# Fitting a nanobody to the β-sheet of an ATPase domain

An exposed β-sheet poses a mixed chemical problem. Its edge offers backbone hydrogen bonds that demand precise geometry, while its face can set broad aromatic rings right beside charged side chains, so a binder must cover the greasy parts without stranding the charges. Our site is such a sheet, on a histidine kinase/HSP90-like ATPase domain-containing protein from Streptomycetaceae, and the binder is a 125-residue nanobody. Every structure here, and every verdict on whether binding rises, falls or holds, is computed rather than measured.

Target sequence: MNTCKSGPGFESFAVLTRSGPEPSEPAERFRALTLFAETPGTVRAAREMTRAALEDWGLPHLAEDARLVVSELVGNVIHHAVPDDFRTRPGAARRIDLALRCWPRRLFIEVTDEDSSPPVLPVGEGFSAELPENTAEALLPDSGRGLMIVQRLTDALWWVPGLAGGKTVICRFDLDRDGVLS

Starting nanobody: DVQLVESGGGLVNPGGSLRLSCAASGRNFGDRSFGWFRQAPGKEREFVVAIFPNGLQADAVSLEGRFTISRDNAKNTVYLQINSLRPEDTAVYYCASMNSNWWLFIFDPDDYKYWGQGTLVTVSS

Backbone model:
Amino acid sequence: MNTCKSGPGFESFAVLTRSGPEPSEPAERFRALTLFAETPGTVRAAREMTRAALEDWGLPHLAEDARLVVSELVGNVIHHAVPDDFRTRPGAARRIDLALRCWPRRLFIEVTDEDSSPPVLPVGEGFSAELPENTAEALLPDSGRGLMIVQRLTDALWWVPGLAGGKTVICRFDLDRDGVLS
Amino acid sequence: DVQLVESGGGLVNPGGSLRLSCAASGRNFGDRSFGWFRQAPGKEREFVVAIFPNGLQADAVSLEGRFTISRDNAKNTVYLQINSLRPEDTAVYYCASMNSNWWLFIFDPDDYKYWGQGTLVTVSS
């Protein structure tokens, strides 16, 4: 049975990503990274933080899938997010907050941006309206494939708009679920 | 204790809209998070949308924003607006509630303590 290990040092970053009342029990492990879409190597930095956190937490077997998920979520912000305050602050760097939270049986990955619009889905120019229900993922536009990959690799994918603007996209890995981890 | 009663299900045509209601009893309605789940025949229960006490909505990415949740604290009632109905939306729709606002836990049905009996929505094929 694989669970998120307790380890040395615990850093809380709950204020950055919390949008509702505080949970009854804090996360046992937490890592966060602030990124900017315009910085070279942003996706690489996100992947490395993810790999390092999972190794520190005793979950190295998740690292490949989690890094792919993080790449797609962060890449989606880089390629699609338009900050809510774009008109008043054009050209400002687009902030991205990445957080990993781990409970004994659940790992959450959270990506927060400054665009309160819904996450971009794989909807081509009229493409989905004319296709069979079971259209292969390879036929969908590349710009939308990232979130479909995240849905396939994770046990849950949802989003919440921020109280002060922006949004957070969240996914969850169930630890110890058959066919995912052991 | 909290009791939840869904209503408003029925037969609709594709492309139509439907509004479901969830009447909640019990104390502290304004402090609770509520979620809508659905279960199609032969499938597992699926998260649709949730609302926090502060009015923020959490959405399943897969459902493309066709579902809107709202709450009326004066009537102790939660609503689900379903737009652009498709045959695959055919399911029993359930209202659920939890006492805490664990926004990370709103997707998992096992984290909800109170459930309604469900209301059937059928979209003609």

Numbering runs sequentially along each chain, not by an antibody scheme. Each round makes one or more swaps in the template, meaning the best design so far, and is compared with it.

At the outset, the binder's Asp59 and Val61 pair backbone to backbone with target Trp159 and Leu157. The binder's CDR3 loop lays hydrophobic side chains over target Trp103, Phe108 and Trp158, while its Asp108 and Asp111 form salt bridges with target Arg106. Note that each chain has its own Trp103.

## CDR3 and the aromatic face

Round 1 makes Leu56Ile/Asn101Ser/Phe105Val. In the template, binder Leu56 rests on target Leu163, Asn101 has no regular partner, and Phe105 lies against target Trp103, Arg106 and Phe108. The variant is one to drop, predicted to bind far worse.

Val105 reaches only target Trp103, and the binder's Phe52 and Ile106 lose their packing. Ile56 adds target Pro161, and Ser101 hydrogen-bonds to the target backbone at Thr17 and Ser19, but these gains evidently do not compensate. The missing ring may contribute, though the three swaps cannot be separated.

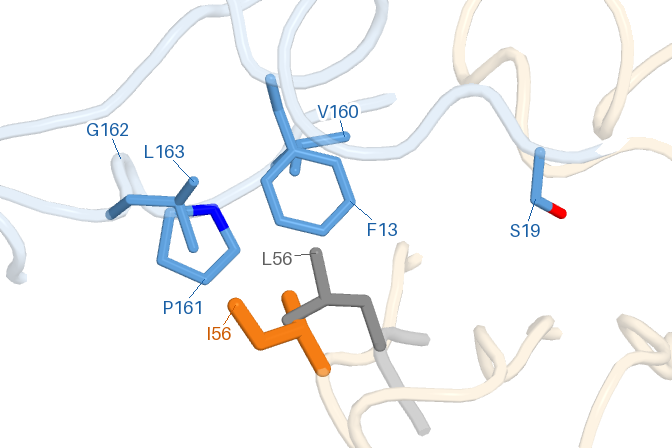
Leu56Ile beside target Pro161 and Leu163, with the old side chain in gray, the new one in orange and target residues in blue. The close-ups each come from a single predicted structure, whose polar contacts are dashed; the description keeps to bonds found in a majority of the models.

Round 2 tries Asn101Val/Leu104Lys/Ile106Tyr. Binder Asn101 is unengaged, Leu104 nestles among target Arg101, Trp103, Phe108 and Glu110, and Ile106 leans on target Trp158. With these swaps, the binder ends up binding much worse in the prediction. It cannot be placed reliably, so there are no new contacts to read. Lysine may pay for bringing a charge onto a partly aromatic surface, and tyrosine may be too bulky.

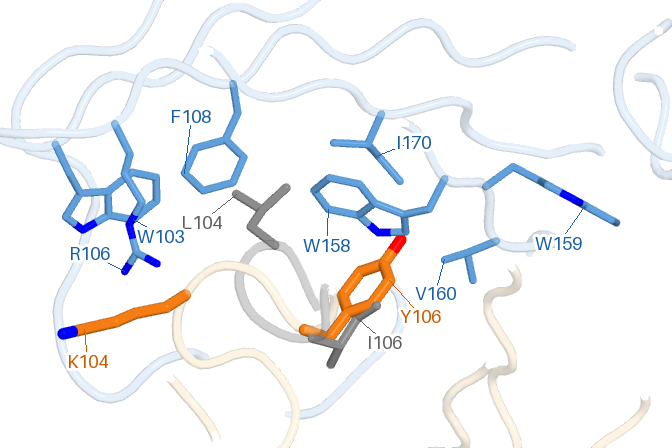
Leu104Lys and Ile106Tyr, superposed on the template's pose, with target Trp103, Phe108 and Trp158.

Round 3 changes only the binder isoleucine that touches target Trp158. Ile106Trp is strongly unfavorable for predicted binding. No dependable complex emerges, and this time a single swap is responsible. The likely reading is that the loop cannot accommodate an indole here and still sit properly on the sheet.

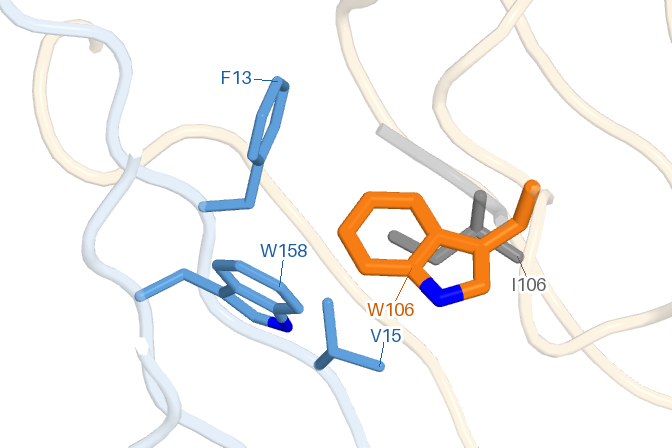
Ile106Trp with target Phe13, Val15 and Trp158.

Round 4 brings Asp59Gln/Phe107His/Asp111Glu. Binder Asp59 pairs with target Trp159, Phe107 covers target Ala156 and Trp158, and Asp111 bridges to target Arg106. The computed verdict: essentially no change in binding, so the template stays.

Gln59 preserves the backbone pairing, and His107 keeps to target Trp158 while hydrogen-bonding to target Arg172. Glu111 gives up the salt bridge, and some packing by binder Phe52, Trp103 and Ile106 disappears. The gains and losses may cancel, or each may matter little.

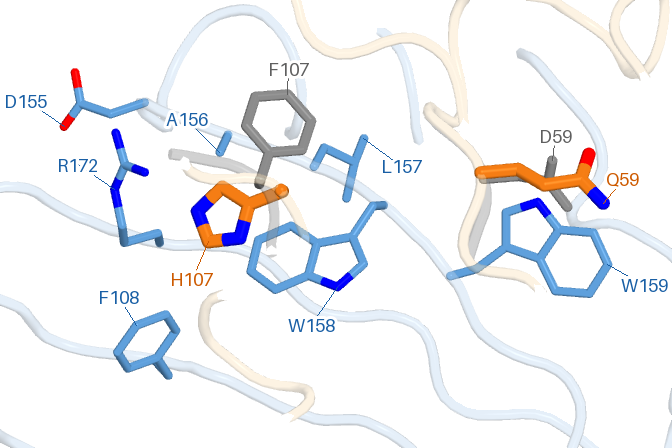
Phe107His and Asp59Gln with target Trp158, Trp159 and Arg172.

Round 5 is Asn101Lys/Leu104Glu/Phe105Leu. Binder Asn101 has no lasting contact, whereas Leu104 and Phe105 share the patch around target Trp103 and Phe108. With these swaps in place, the binder is expected to bind far worse. It finds no convincing position on the target. Burying a carboxylate beside target Glu110 would be costly, which makes Glu104 a reasonable suspect, though an unproven one.

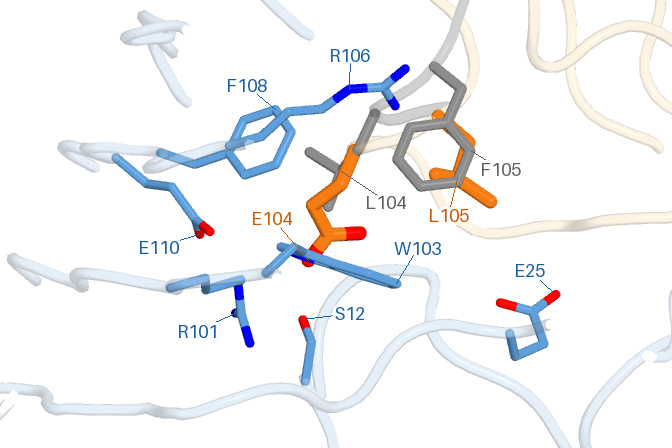
Leu104Glu and Phe105Leu with target Arg101, Trp103, Phe108 and Glu110.

Round 6, Phe105Tyr/Ile106Trp/Phe107Leu, alters the binder stretch that runs from target Trp103, Arg106 and Phe108 across to target Ala156 and Trp158. This variant is discarded, with much weaker modelled binding. Its placement is too uncertain to interpret. Ile106Trp alone already does comparable damage, so we learn little about its companions.

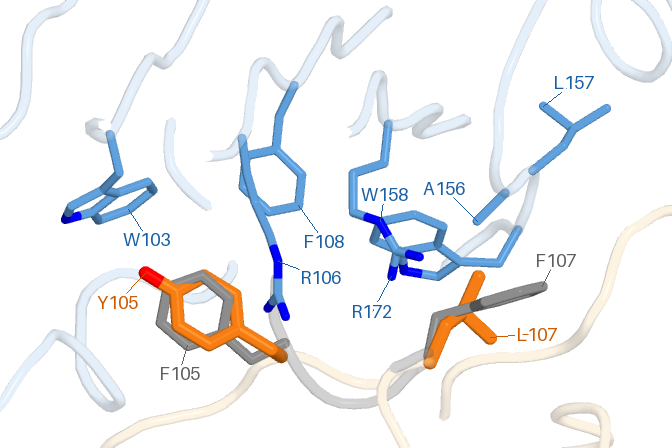
Phe105Tyr and Phe107Leu with target Trp103, Phe108, Ala156 and Trp158.

Round 7 makes Asp59Glu/Leu104Gly/Ile106Val. Binder Asp59 lies along target Trp159, Leu104 sits between the target's aromatic rings and its Arg101 and Glu110, and Ile106 meets target Trp158. The binder ends up with far poorer predicted binding, and no trustworthy arrangement is found. Two of the swaps are conservative, but glycine removes the leucine side chain altogether and may loosen the loop, so suspicion falls mainly there.

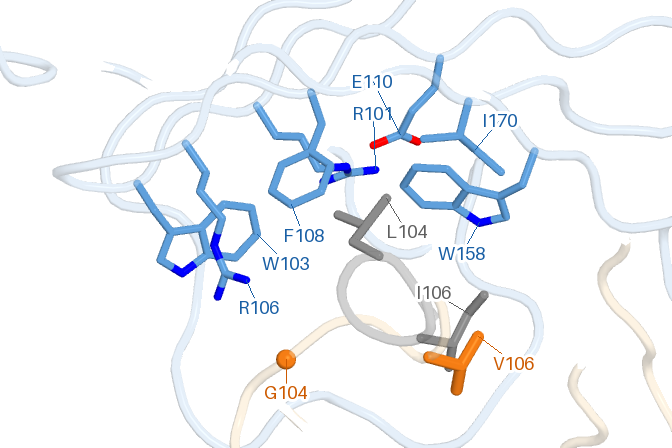
Leu104Gly and Ile106Val, overlaid on the template's pose, with target Trp103, Phe108, Glu110 and Trp158.

## The rim of the site and the surroundings of target Trp158

Round 8 introduces Leu56Arg/Ser100Asn/Trp102Asp. Of the old binder residues, only Leu56 has a consistent partner, target Leu163. The combination is favorable for predicted binding and becomes the template.

Arg56 still lies against target Leu163, Asn100 just grazes target Gly20 and Pro21, and Asp102 makes no stable contact. These contacts do not explain the gain. Perhaps polar side chains suit these peripheral positions better, but no single swap can take the credit.

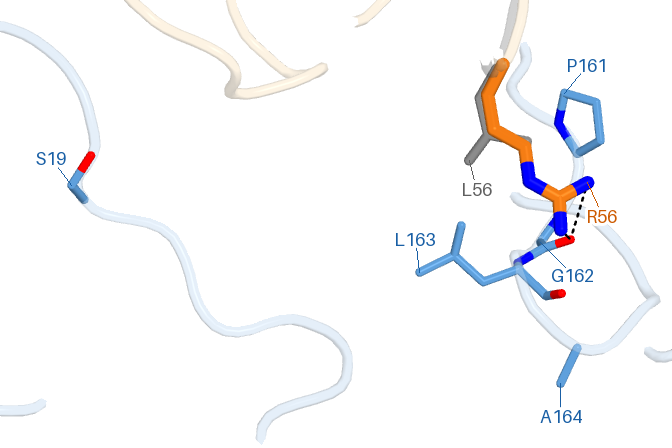
Leu56Arg with target Pro161, Gly162 and Leu163.

Round 9 is Trp103Pro in the binder. In the current template, this tryptophan touches target Leu16, Val160 and Thr168, and its backbone hydrogen-bonds to target Trp158. The prediction: a better binder, and the swap is carried forward.

Pro103 sheds the indole's contacts yet retains the backbone bond, and neighboring Leu104 now reaches target Ile170. Proline restricts backbone rotation, so it may hold the loop in a shape that seats the leucine well.

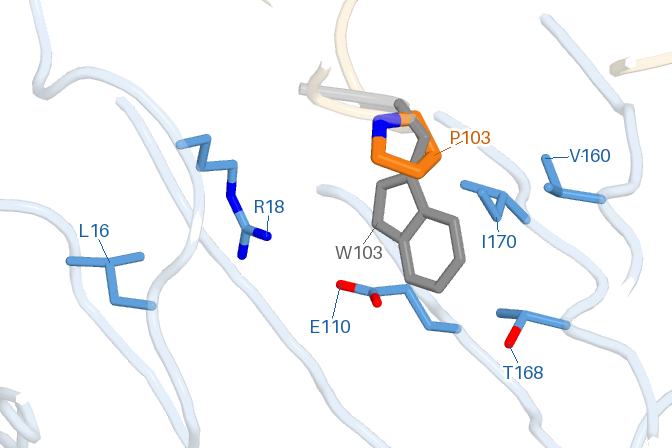
The binder's Trp103Pro with target Leu16, Val160, Thr168 and Ile170.

Round 10 makes Gln57Thr/Asn101Gln/Phe107Thr. Binder Gln57 skims target Trp159, Val160 and Pro161, Asn101 remains free, and Phe107 rests on target Ala156 and Trp158. With all three swaps in place, the binder is predicted to bind better, and it becomes the template.

Positions 57 and 101 engage the target no more than before. Thr107 stays against target Trp158 and adds a hydrogen bond to target Arg172. Binder Asp108 also settles against that arginine, though near the like charge of target Asp174. Binder Pro103 picks up target Val160, while Ile106 leaves target Trp158. A small hydroxyl-bearing residue plausibly suits the boundary between an indole and a guanidinium, although this round does not isolate it.

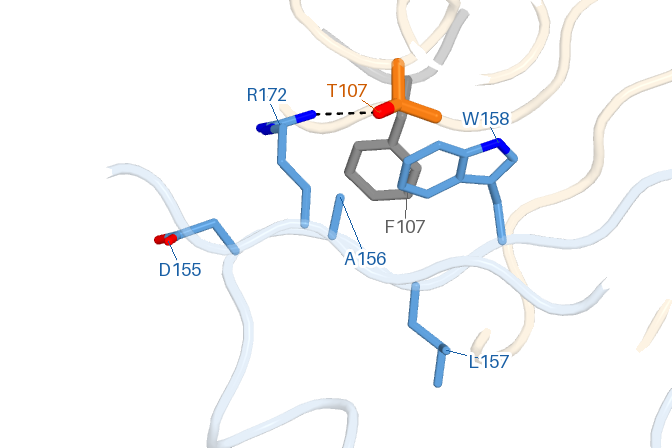
Phe107Thr with target Ala156, Trp158 and Arg172.

## The strand edge

Round 11 tries Thr57Glu/Ala58Leu/Asp59Gly. Binder Thr57 and Ala58 only brush the target strand around Trp159 and Val160, while Asp59 pairs with target Trp159. The variant is set aside, being predicted to bind far worse.

Leu58 presses on target Val160 and Glu57 hardly reaches target Pro161. Gly59 no longer makes the backbone bond, and binder Glu64 loses target Leu121. Either glycine is too flexible, or its new neighbors disturb the pairing.

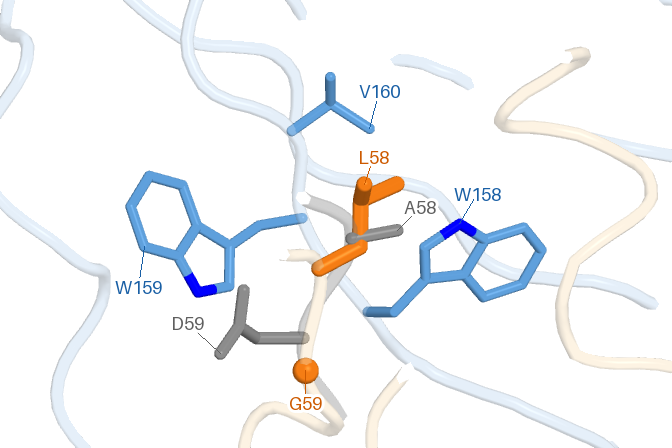
Asp59Gly and Ala58Leu with target Trp158, Trp159 and Val160.

Round 12 makes Asp59Gly alone, removing the side chain of the residue paired with target Trp159. Here the binder ends up binding about as well as before in the model, and the template keeps Asp59.

The backbone bond survives. Binder Val61 takes over from Glu64 against target Leu121, and Pro103 slips off target Val160. The pairing therefore appears not to need the aspartate, and the previous loss probably involves Glu57 or Leu58, perhaps in concert with the glycine.

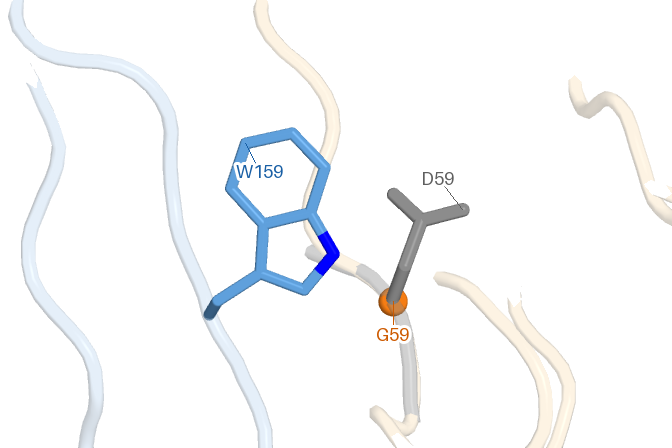
Asp59Gly opposite target Trp159.

Round 13 combines Ala58Val/Pro103Lys/Thr107Tyr. Binder Ala58 sits lightly on the strand, Pro103 engages target Trp158 and Val160, and Thr107 spans target Trp158 and Arg172. The set is highly unfavorable for computed binding. No reliable binding geometry results. Crowding at 58, a slacker loop at 103 and a large ring at 107 are all possible causes.

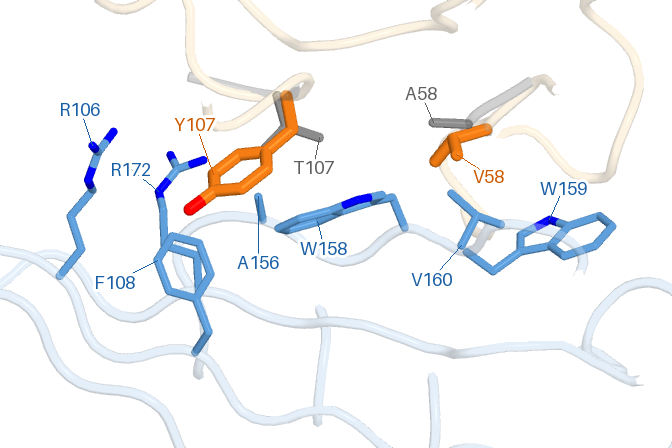
Thr107Tyr and Ala58Val, placed on the template's pose, with target Trp158, Val160 and Arg172.

## The target's arginines and the loop beyond the strand

Round 14 makes Thr107Met, replacing the threonine that contacts target Trp158 and hydrogen-bonds to target Arg172. The modelled result: a much worse binder.

Met107 covers target Ala156 and Trp158, as phenylalanine did, but the hydrogen bond is gone. Binder Asp108 loses its contact with target Arg172, along with its closeness to target Asp174. This single swap suggests that a compact polar partner for the arginine is worth more than extra hydrophobic surface.

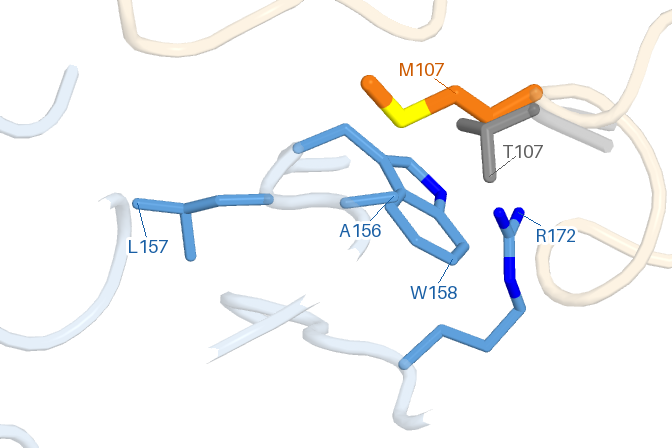
Thr107Met with target Ala156, Trp158 and Arg172.

Round 15 is Phe105Ile, at the ring lying against target Trp103, Arg106 and Phe108. With isoleucine in place, the binder is expected to bind about the same, and Phe105 stays.

Ile105 touches only target Trp103, and binder Pro103 loses target Val160. An aromatic ring thus seems dispensable here. Valine showed the same narrowed contact in round 1, on an earlier template, so the missing ring alone is a doubtful explanation for that loss.

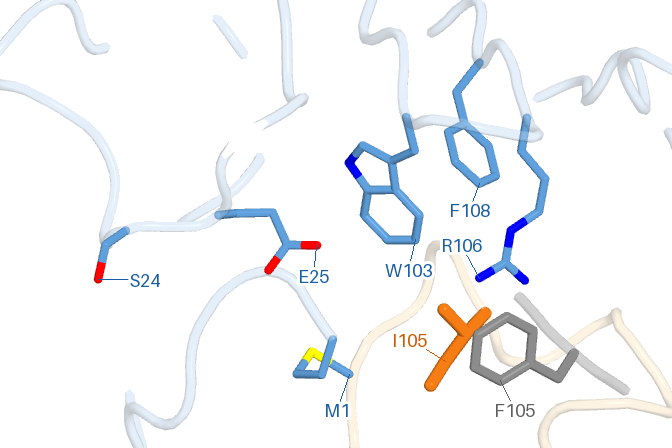
Phe105Ile with target Trp103, Arg106 and Phe108.

Round 16 makes Arg56Lys/Thr57Arg/Asp102Lys. In this template, binder Arg56 hydrogen-bonds to the backbone of target Pro161 and rests on target Leu163, Thr57 skims the strand, and Asp102 has no regular partner. The variant is dropped, with far weaker predicted binding and no well-defined complex. Added positive charge may sit poorly near an arginine-rich site, or the swaps may upset the fit around target Pro161.

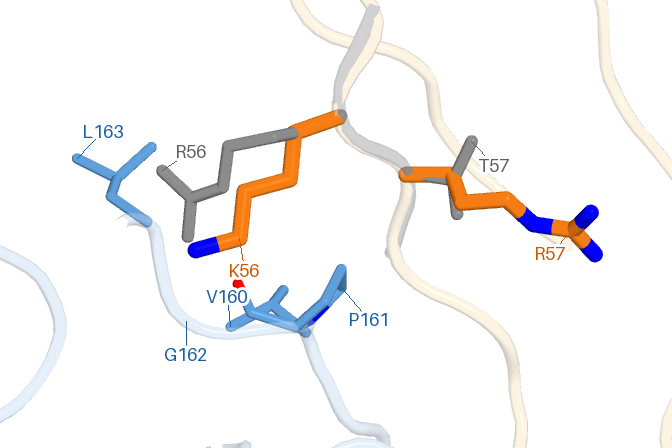
Arg56Lys and Thr57Arg, superposed on the template's pose, with target Val160, Pro161 and Leu163.

## The interface as a whole

The best design is the one from round 10, predicted to bind far better than the start and modelled with a confident interface. It carries Leu56Arg/Gln57Thr/Ser100Asn/Asn101Gln/Trp102Asp/Trp103Pro/Phe107Thr.

Final nanobody: DVQLVESGGGLVNPGGSLRLSCAASGRNFGDRSFGWFRQAPGKEREFVVAIFPNGRTADAVSLEGRFTISRDNAKNTVYLQINSLRPEDTAVYYCASMNNQDPLFITDPDDYKYWGQGTLVTVSS

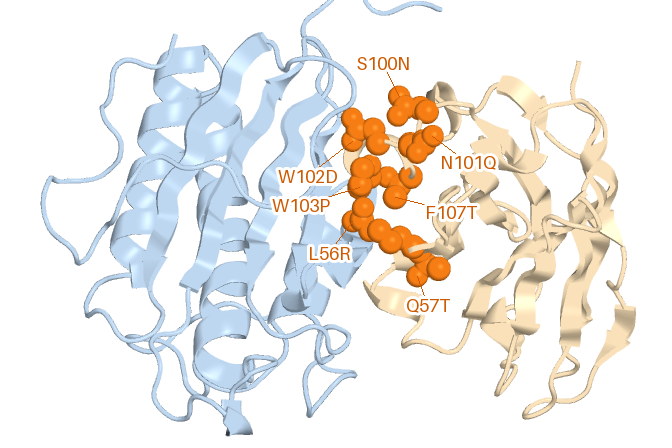
The whole final complex, with the target in pale blue, the binder in pale orange and side chains that differ from the start as orange spheres.

Along the strand edge, the predictions favor preserving the backbone pairing of binder positions 59 and 61 with target Trp159 and Leu157. The side chain at 59 can vary, but small residues at 57 and 58 look safest, and arginine at 56 fits beside target Pro161 and Leu163.

On the sheet's face, they favor proline at binder position 103, leucine at 104 and a sizeable hydrophobe, phenylalanine or isoleucine, at 105. Threonine at 107 serves both target Trp158 and Arg172. Binder Asp108 and Asp111 complement target Arg106, although the bridge from 111 may be expendable.

The clearest things to avoid are tryptophan at binder position 106 and methionine in place of Thr107. Less certainly, because the swaps came in groups, the predictions also disfavor a charge or glycine at 104, extra bulk at 58, and added positive charge at 57 and 102.